Researcher: The target is a META domain-containing protein from Cyanophyceae, possibly just one domain of it: MTTTNANLEGHWVLKAGVGPPLLPNTKITAEFKDGKLRGNGGINQYSTIYTSEPLDRTSGKIKIEKITLTKVGGSEEVLAQESEYLQALEQVREYRVTDEGLILSYTCPWRYLGFIRQ

The starting binder is an 84-residue minibinder: SPKKLSEKEKRRVVKEFSKKMREVIRTSKSDEEAERNMLRAVRELKRVAPARESLIDVAGRILHEVFLDNPKLAILFMIFLNQQ

In silico complex, binder last:
Amino acid sequence: MTTTNANLEGHWVLKAGVGPPLLPNTKITAEFKDGKLRGNGGINQYSTIYTSEPLDRTSGKIKIEKITLTKVGGSEEVLAQESEYLQALEQVREYRVTDEGLILSYTCPWRYLGFIRQ
Amino acid sequence: SPKKLSEKEKRRVVKEFSKKMREVIRTSKSDEEAERNMLRAVRELKRVAPARESLIDVAGRILHEVFLDNPKLAILFMIFLNQQ
């Protein structure tokens, strides 16, 4: 029996985190489907496996495994943003999700990635 | 250099602004009004916590206390934090 929250699945676009603003003209995406997480980190395509354990209707624990990434060149600034996003993604441990939005979080100190459904 | 907050000051700021944010959510009559009131409150937060480390710390605590059940508003709050 799968433990994936149905609201978590689907296509998401990153809109914000607590930290530097997203660079203009970049788009970071995440798709959760059947225990697989795929997307674009701004330049490169990435993929990994995730598992989740719902705690209630809108929240749960999540574990994201080591990320595989294509190796396409681009500006140093966009590649740095991509790297920071993917590093944060590997550290997340909790999610909050509704039909309208997704928050992934990691502890110590509290940090957040905020996505809107595509 | 920007003012860093002590732990005591951080707790006070978190308490005050969590209350303020909950009031914005409770009393605003439209999405547009809520957005305006939230932006105003975030600008005030930046004035009292201008050092980046302090701002990120208190903002994260406010998110934890107020916005966990409302990802749409949490995202809006973070967008406003990242503005000028």

Where does it sit?

Modeller: Its third and fourth helices lie across target strands bearing Ala16, Ile103 and Tyr112, and their neighbouring loops. All structures and binding effects here are computed estimates, unconfirmed by experiment.

Researcher: Substitutions are always in the binder, and the residues they touch are the target's. His64 in helix 3 rests on Trp110, and Ile79 in helix 4 grazes Lys15 and Ala16. With His64Ile and Ile79Trp, does the binder hold on any differently?

Modeller: Yes, it is predicted to lose much of its hold, and no reliable pose emerges. Losing histidine's ring against tryptophan could hurt, as could added bulk at 79.

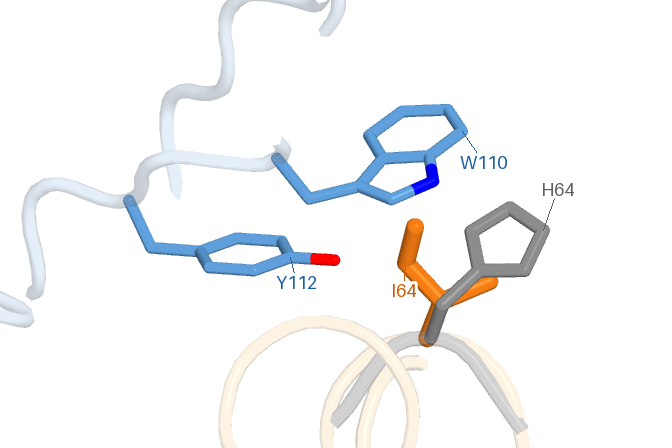
His64Ile overlaid on the earlier pose near Trp110 and Tyr112, with the old side chain gray, the new one orange and target residues blue. These views use one predicted model apiece and draw its polar contacts as dashes; some don't hold up in repeat predictions, and the text doesn't count them.

Researcher: Arg52 in helix 3 brushes Gly19 and Pro20. In helix 4, Ala74 and Ile75 meet Ile103, with Ile75 also reaching Gly114 and Phe115. Tell me if Arg52Met, Ala74Lys and Ile75Val compromise binding.

Modeller: Yes, predicted binding is severely compromised, with no dependable placement. I suspect lysine, which brings length and charge to a snug hydrophobic contact.

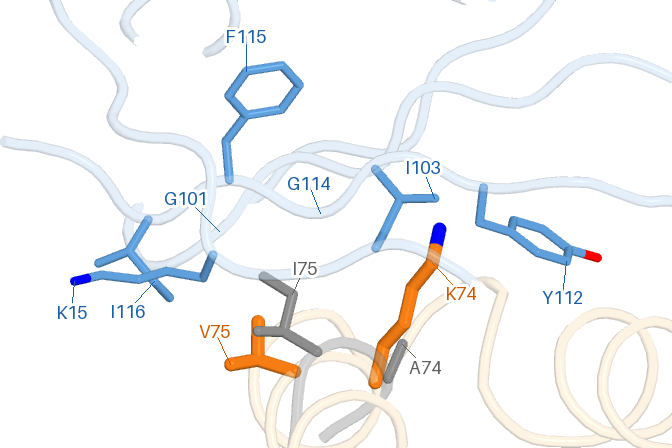
Ile75Val and Ala74Lys overlaid on the earlier pose near Ile103, Gly114 and Phe115.

Researcher: Asn82 in helix 4 hydrogen-bonds to Gly17's backbone and leans on Pro21. Does Asn82Thr, with Ile75Phe and Ile79Met, compromise recognition?

Modeller: Yes, modelled recognition falls sharply, leaving the pose uncertain. Threonine may be too short for that hydrogen bond, and phenylalanine may crowd the strands.

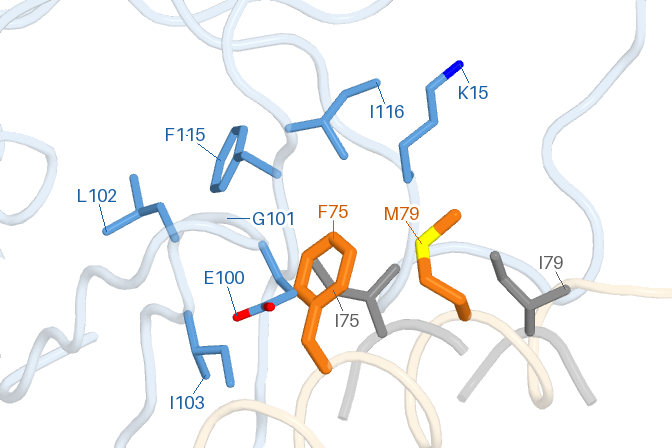
Ile75Phe and Ile79Met near Lys15, Ile103 and Phe115.

Researcher: In helix 4, Pro71 nestles against Arg96, Thr98, Gly101 and Ile103, while Met78 covers Ala16, Gly17, Val18 and Tyr112. Is a candidate with Pro71Met, Met78Glu and Asn82Ser tighter or looser?

Modeller: Far looser in the prediction, without a settled pose. Glutamate would bury charge on a nonpolar patch, though all three substitutions disturb existing contacts.

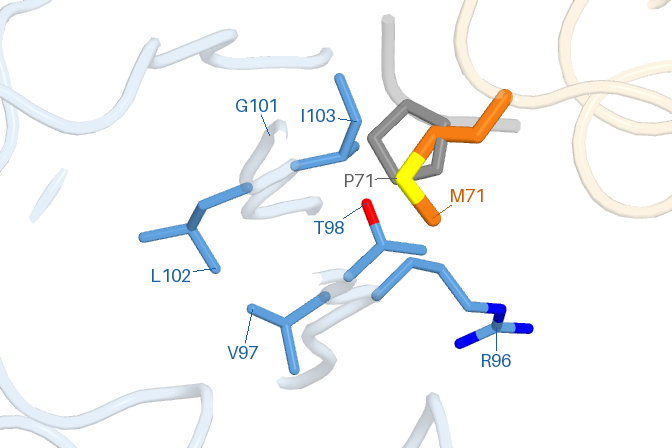
Pro71Met overlaid on the earlier pose near Arg96, Thr98 and Ile103.

Researcher: Lys72 in helix 4 lies against Glu100. If we swap in Lys72Arg, plus Arg52His beside Gly19, does the hold change?

Modeller: Not really; the computed hold is about the same, so the starting design stays. Arg72 forms a salt bridge with Glu100, His52 has no lasting contact, and binder Ile56 leaves Arg111. An exposed salt bridge may add little because water competes for both charges.

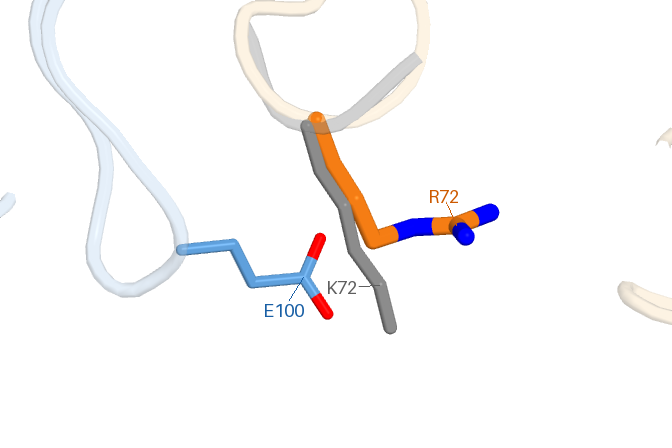
Lys72Arg beside Glu100.

Researcher: Leu63 in helix 3 presses on Tyr112. Tell me if Leu63Glu compromises binding when paired with Asn82Gly at the Gly17 contact.

Modeller: Yes, expected binding drops steeply, and no trustworthy pose remains. Glutamate is probably a poor partner for the aromatic ring, while glycine removes the hydrogen-bonding amide.

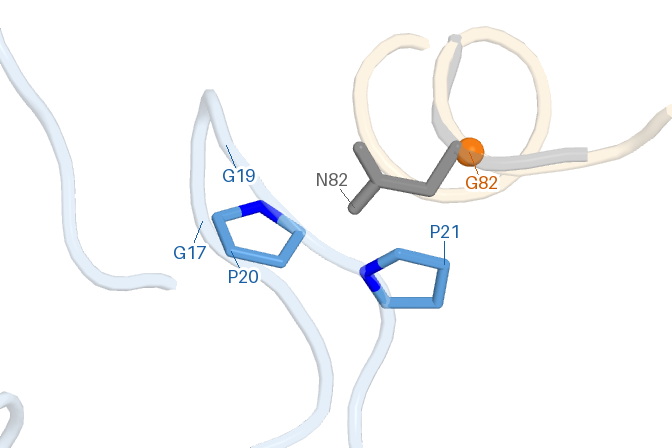
Asn82Gly overlaid on the earlier pose near Gly17 and Pro21.

Researcher: Do His64Tyr, at the Trp110 contact, and Met78Gly, over Val18 and Tyr112, compromise recognition?

Modeller: Yes, heavily, by prediction. Tyr64 keeps Trp110, adds Arg96, Ile103 and Ser105, and hydrogen-bonds through backbone with Arg96. But Gly78 only skims Tyr112, and binder Pro71 loses Arg96. The hollow left by methionine plausibly outweighs tyrosine's extra contacts.

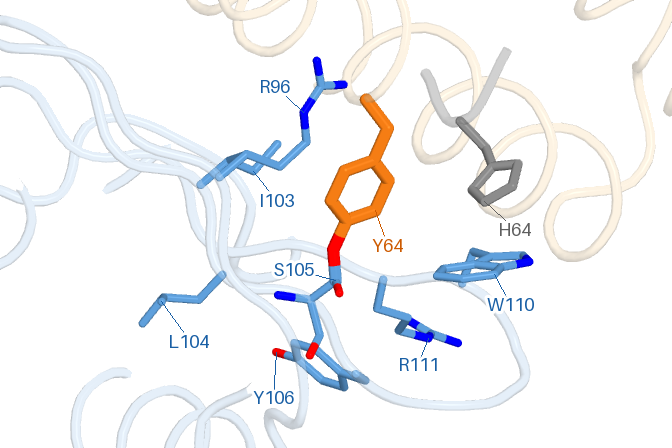
His64Tyr among Arg96, Ile103, Ser105 and Trp110.

Researcher: Gly60 in helix 3 makes a backbone hydrogen bond with Tyr112. Is the combination of Gly60Phe, Pro71Ile and Asn82Val tighter or looser?

Modeller: Much looser, as modelled, and its placement is unresolved. Glycine probably lets the helix approach Tyr112 closely, leaving no room for phenylalanine. The proline and asparagine are lost too, so the cause is unclear.

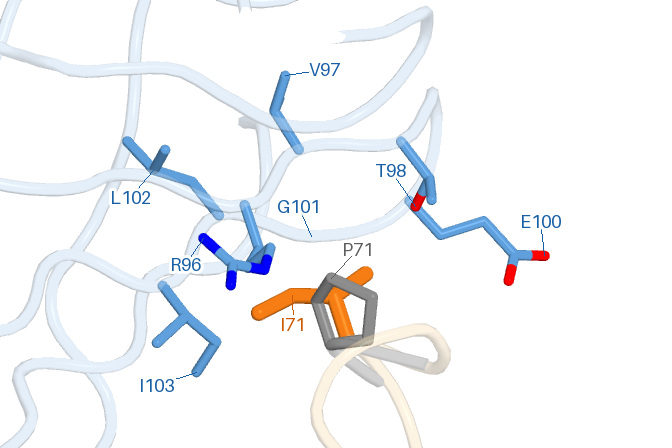
Pro71Ile overlaid on the earlier pose near Thr98, Gly101 and Ile103.

Researcher: Ile56 in helix 3 touches Val18 and Arg111, and Leu68, in the following loop, touches Arg96 and Tyr112. Do Ile56Met and Leu68Phe alter the hold?

Modeller: Yes, the predicted hold weakens. Met56 disengages, and Phe68 gains a backbone hydrogen bond with Arg96 but gives up Tyr112. Binder Met78 also loses Gly17 and Val18. Shape seems to matter here, since both replacements are still hydrophobic.

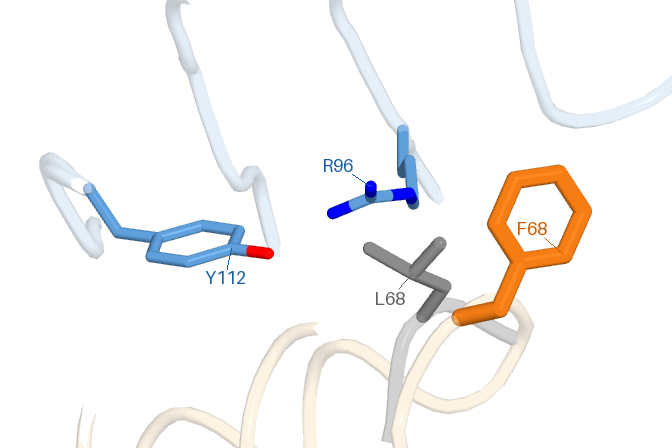
Leu68Phe with Arg96 and Tyr112.

Researcher: Tell me if Arg52Lys near Pro20, His64Asp at Trp110 and Ala74Phe at Ile103 together compromise binding.

Modeller: Yes, computed binding suffers greatly, with no credible pose. Phenylalanine may overfill alanine's space, as lysine might have, and aspartate offers tryptophan little packing surface.

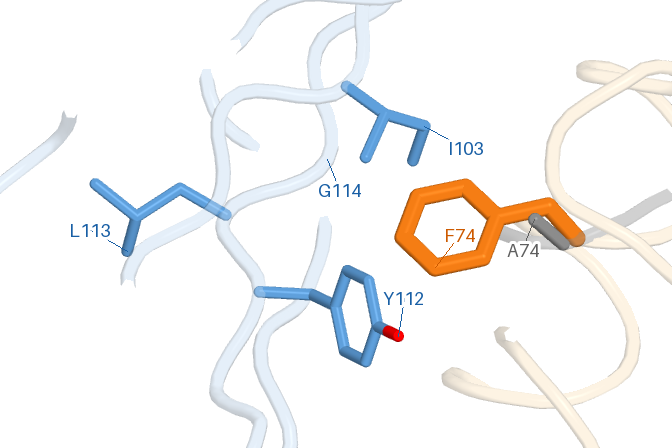
Ala74Phe overlaid on the earlier pose near Ile103 and Tyr112.

Researcher: Asp69, in the binder's loop, has no persistent target contact. Does Asp69Leu, with Arg52Tyr near Gly19, compromise recognition?

Modeller: Yes, predicted recognition declines. Leu69 stays clear of the target, and Tyr52 just grazes Gly19 and Arg111. Binder Ile56 loses Val18, while Pro71 loses Arg96 and Ile103, suggesting that peripheral changes can shift the central packing.

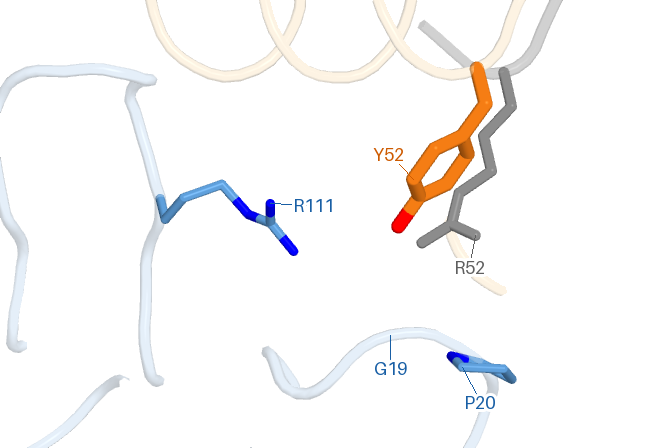
Arg52Tyr near Gly19, Pro20 and Arg111.

Researcher: Take Arg52Lys with Leu68Gln at Arg96 and Tyr112, and Ile75Lys over Gly114. Tighter or looser than the best design so far?

Modeller: It is expected to be far looser, and no convincing pose appears. Two hydrophobic contacts become polar or charged, which likely makes burying them costly.

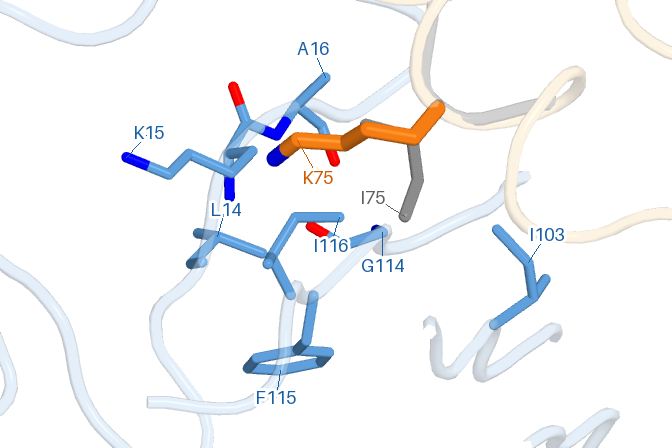
Ile75Lys overlaid on the earlier pose near Lys15, Ile103 and Phe115.

Researcher: If we swap in Leu63Met at Tyr112, Ile75Val over Gly114 and Ile79Leu by Lys15, does it hold differently?

Modeller: Not really; the modelled hold is similar, and the candidate isn't kept. Met63 retains Tyr112, Val75 meets Lys15, Gly114 and Ile116, and Leu79 rests on Lys15. Binder Pro71 gains Val97, while Ile56 loses its contacts and Met78 loses Gly17. These positions apparently tolerate modest hydrophobic changes, so Ile75Val alone probably doesn't explain the earlier loss.

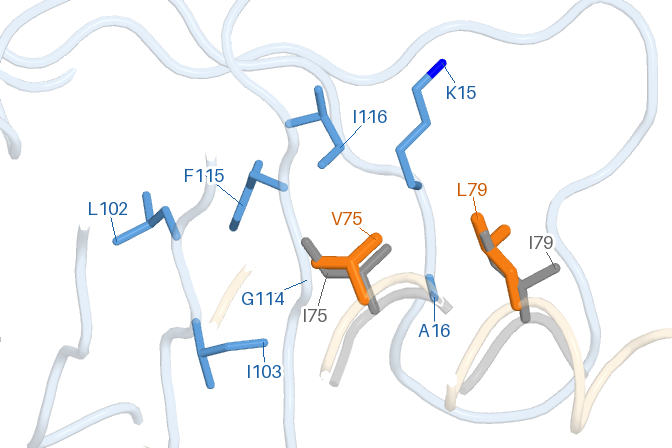
Ile75Val and Ile79Leu near Lys15, Gly114 and Ile116.

Researcher: Ile56 and Met78 both touch Val18. Tell me if Ile56Val and Met78Trp, with Arg52Lys, compromise binding.

Modeller: Yes, predicted binding is badly compromised, and the pose is indeterminate. Rigid tryptophan may not fit where flexible methionine does. With the glutamate and glycine candidates, this suggests a demanding position, though none isolates it.

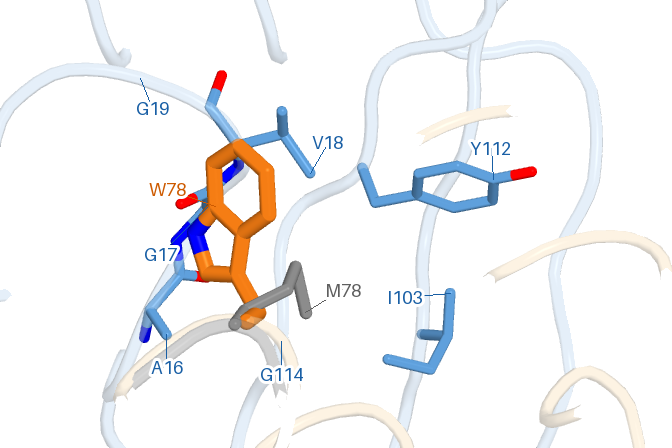
Met78Trp overlaid on the earlier pose near Ala16, Val18 and Tyr112.

Researcher: Pro71 and Ile75 share Ile103, and Ile79 borders Lys15. Do Pro71Gly, Ile75Met and Ile79Val compromise recognition?

Modeller: Yes, computed recognition is poorer. Gly71 merely brushes Thr98, Met75 keeps only Gly114, and Val79 meets Lys15. Binder Met78 trades Ala16 and Gly17 for Ile103, which Ala74 loses. Arg52 gains Pro20 and a salt bridge with target Glu84, but that seemingly cannot replace the packing lost with proline's ring.

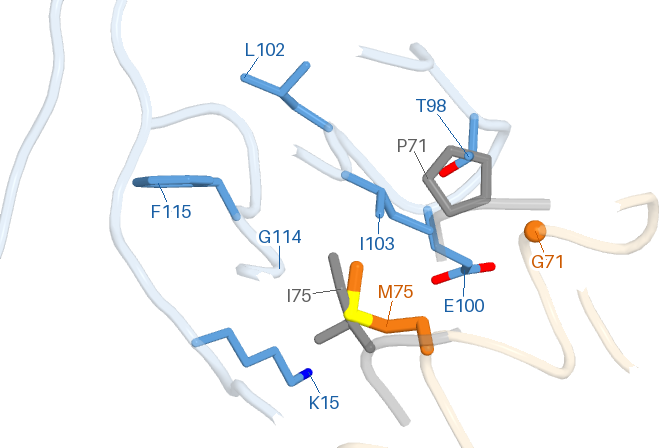
Ile75Met and Pro71Gly near Thr98, Ile103 and Gly114.

Researcher: Neither Ala34 in helix 2 nor Leu81 in helix 4 consistently touches the target. Is the candidate with Ala34Val and Leu81Ile tighter or looser?

Modeller: Tighter, by prediction, and it becomes the best design so far. Neither new residue engages the target, and binder Pro71 loses Arg96, so the contacts don't explain the gain. Better packing within the binder is one possibility.

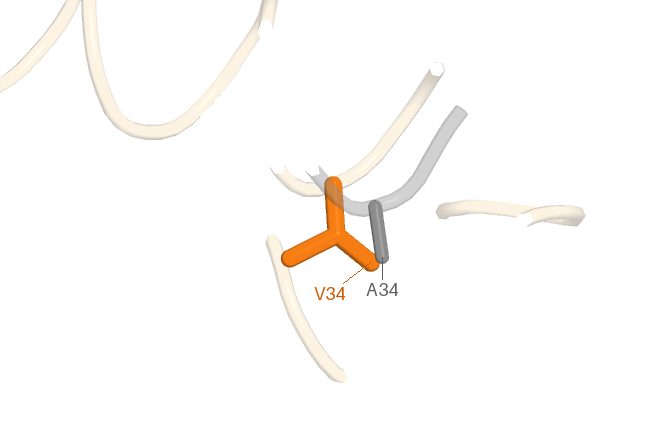
Ala34Val, with no target residue close enough to draw.

Researcher: In that design, Leu63 meets Tyr112, Pro71 meets Thr98, Gly101 and Ile103, and Ala74 meets Ile103. Does adding Leu63Gln, Pro71Leu and Ala74Gln change the hold?

Modeller: Yes, the expected hold is far weaker, with no well-defined pose, so these are dropped. Polar glutamines probably suit those hydrophobic contacts poorly, and leucine may not reproduce proline's compact fit.

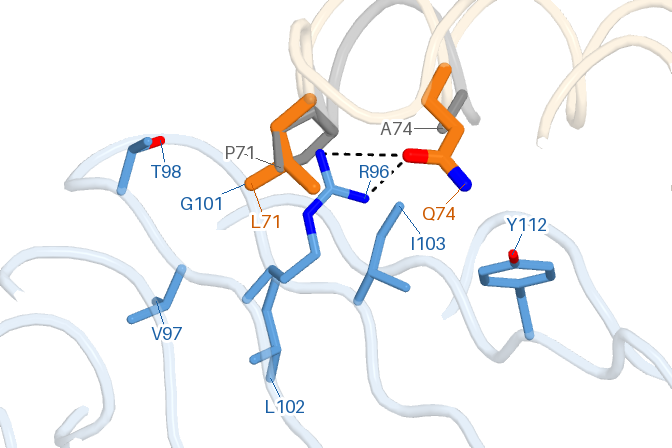
Pro71Leu and Ala74Gln near Thr98, Ile103 and Tyr112.

Researcher: In the best design so far, Arg52 hydrogen-bonds to Gly19's backbone, Arg61 in helix 3 skims Trp110, and Leu63 touches Tyr112. Tell me if Arg52His, Arg61Met and Leu63Ile compromise binding.

Modeller: They don't; predicted binding strengthens, and all three are kept. Ile63 stays on Tyr112, while His52 and Met61 make no lasting contact. Binder Asp57 gains a salt bridge with Arg111, and Asn82 a hydrogen bond to Gly19's backbone. Removing two arginines might ease repulsion near Arg111 and free Asp57, but no substitution can be credited alone.

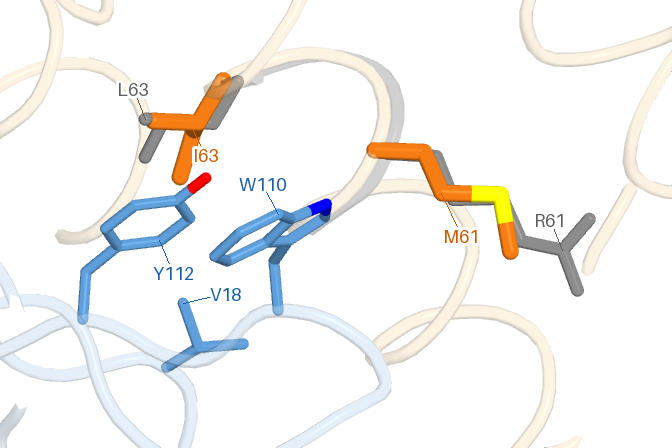
Leu63Ile and Arg61Met near Val18, Trp110 and Tyr112.

Researcher: Which design is best overall?

Modeller: That one, carrying Ala34Val, Arg52His, Arg61Met, Leu63Ile and Leu81Ile. It has a confidently modelled interface and is predicted to bind far better than the start: SPKKLSEKEKRRVVKEFSKKMREVIRTSKSDEEVERNMLRAVRELKRVAPAHESLIDVAGMIIHEVFLDNPKLAILFMIFINQQ

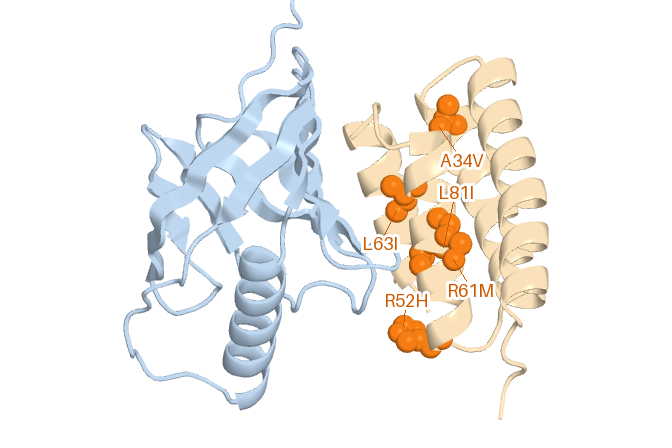
The final complex, with the target pale blue, the binder pale orange and side chains differing from the start as orange spheres.

Researcher: What does this target want from a binder?

Modeller: The predictions favor a closely fitted hydrophobic centre. Around target Tyr112, that means tiny Gly60, a nonpolar residue such as isoleucine at 63, Leu68 and flexible Met78, with Ile56 on Val18 and His64 on Trp110. They favor compact Pro71 and small Ala74 against Ile103, and isoleucine or perhaps valine at 75 over Gly114. At the edges, Asn82 hydrogen-bonds to the backbone of Gly17 and Gly19, while Asp57 and Asp69 pair with Arg111 and Arg96.

Substitutions always came in groups, so individual preferences are inferences. Still, the predictions argue against adding charged or polar side chains at 63, 68, 74, 75 or 78, adding bulky rings at 60, 74, 75 or 78, and replacing Pro71 or Asn82. They favor preserving that centre while making conservative changes and adjusting the residues around it.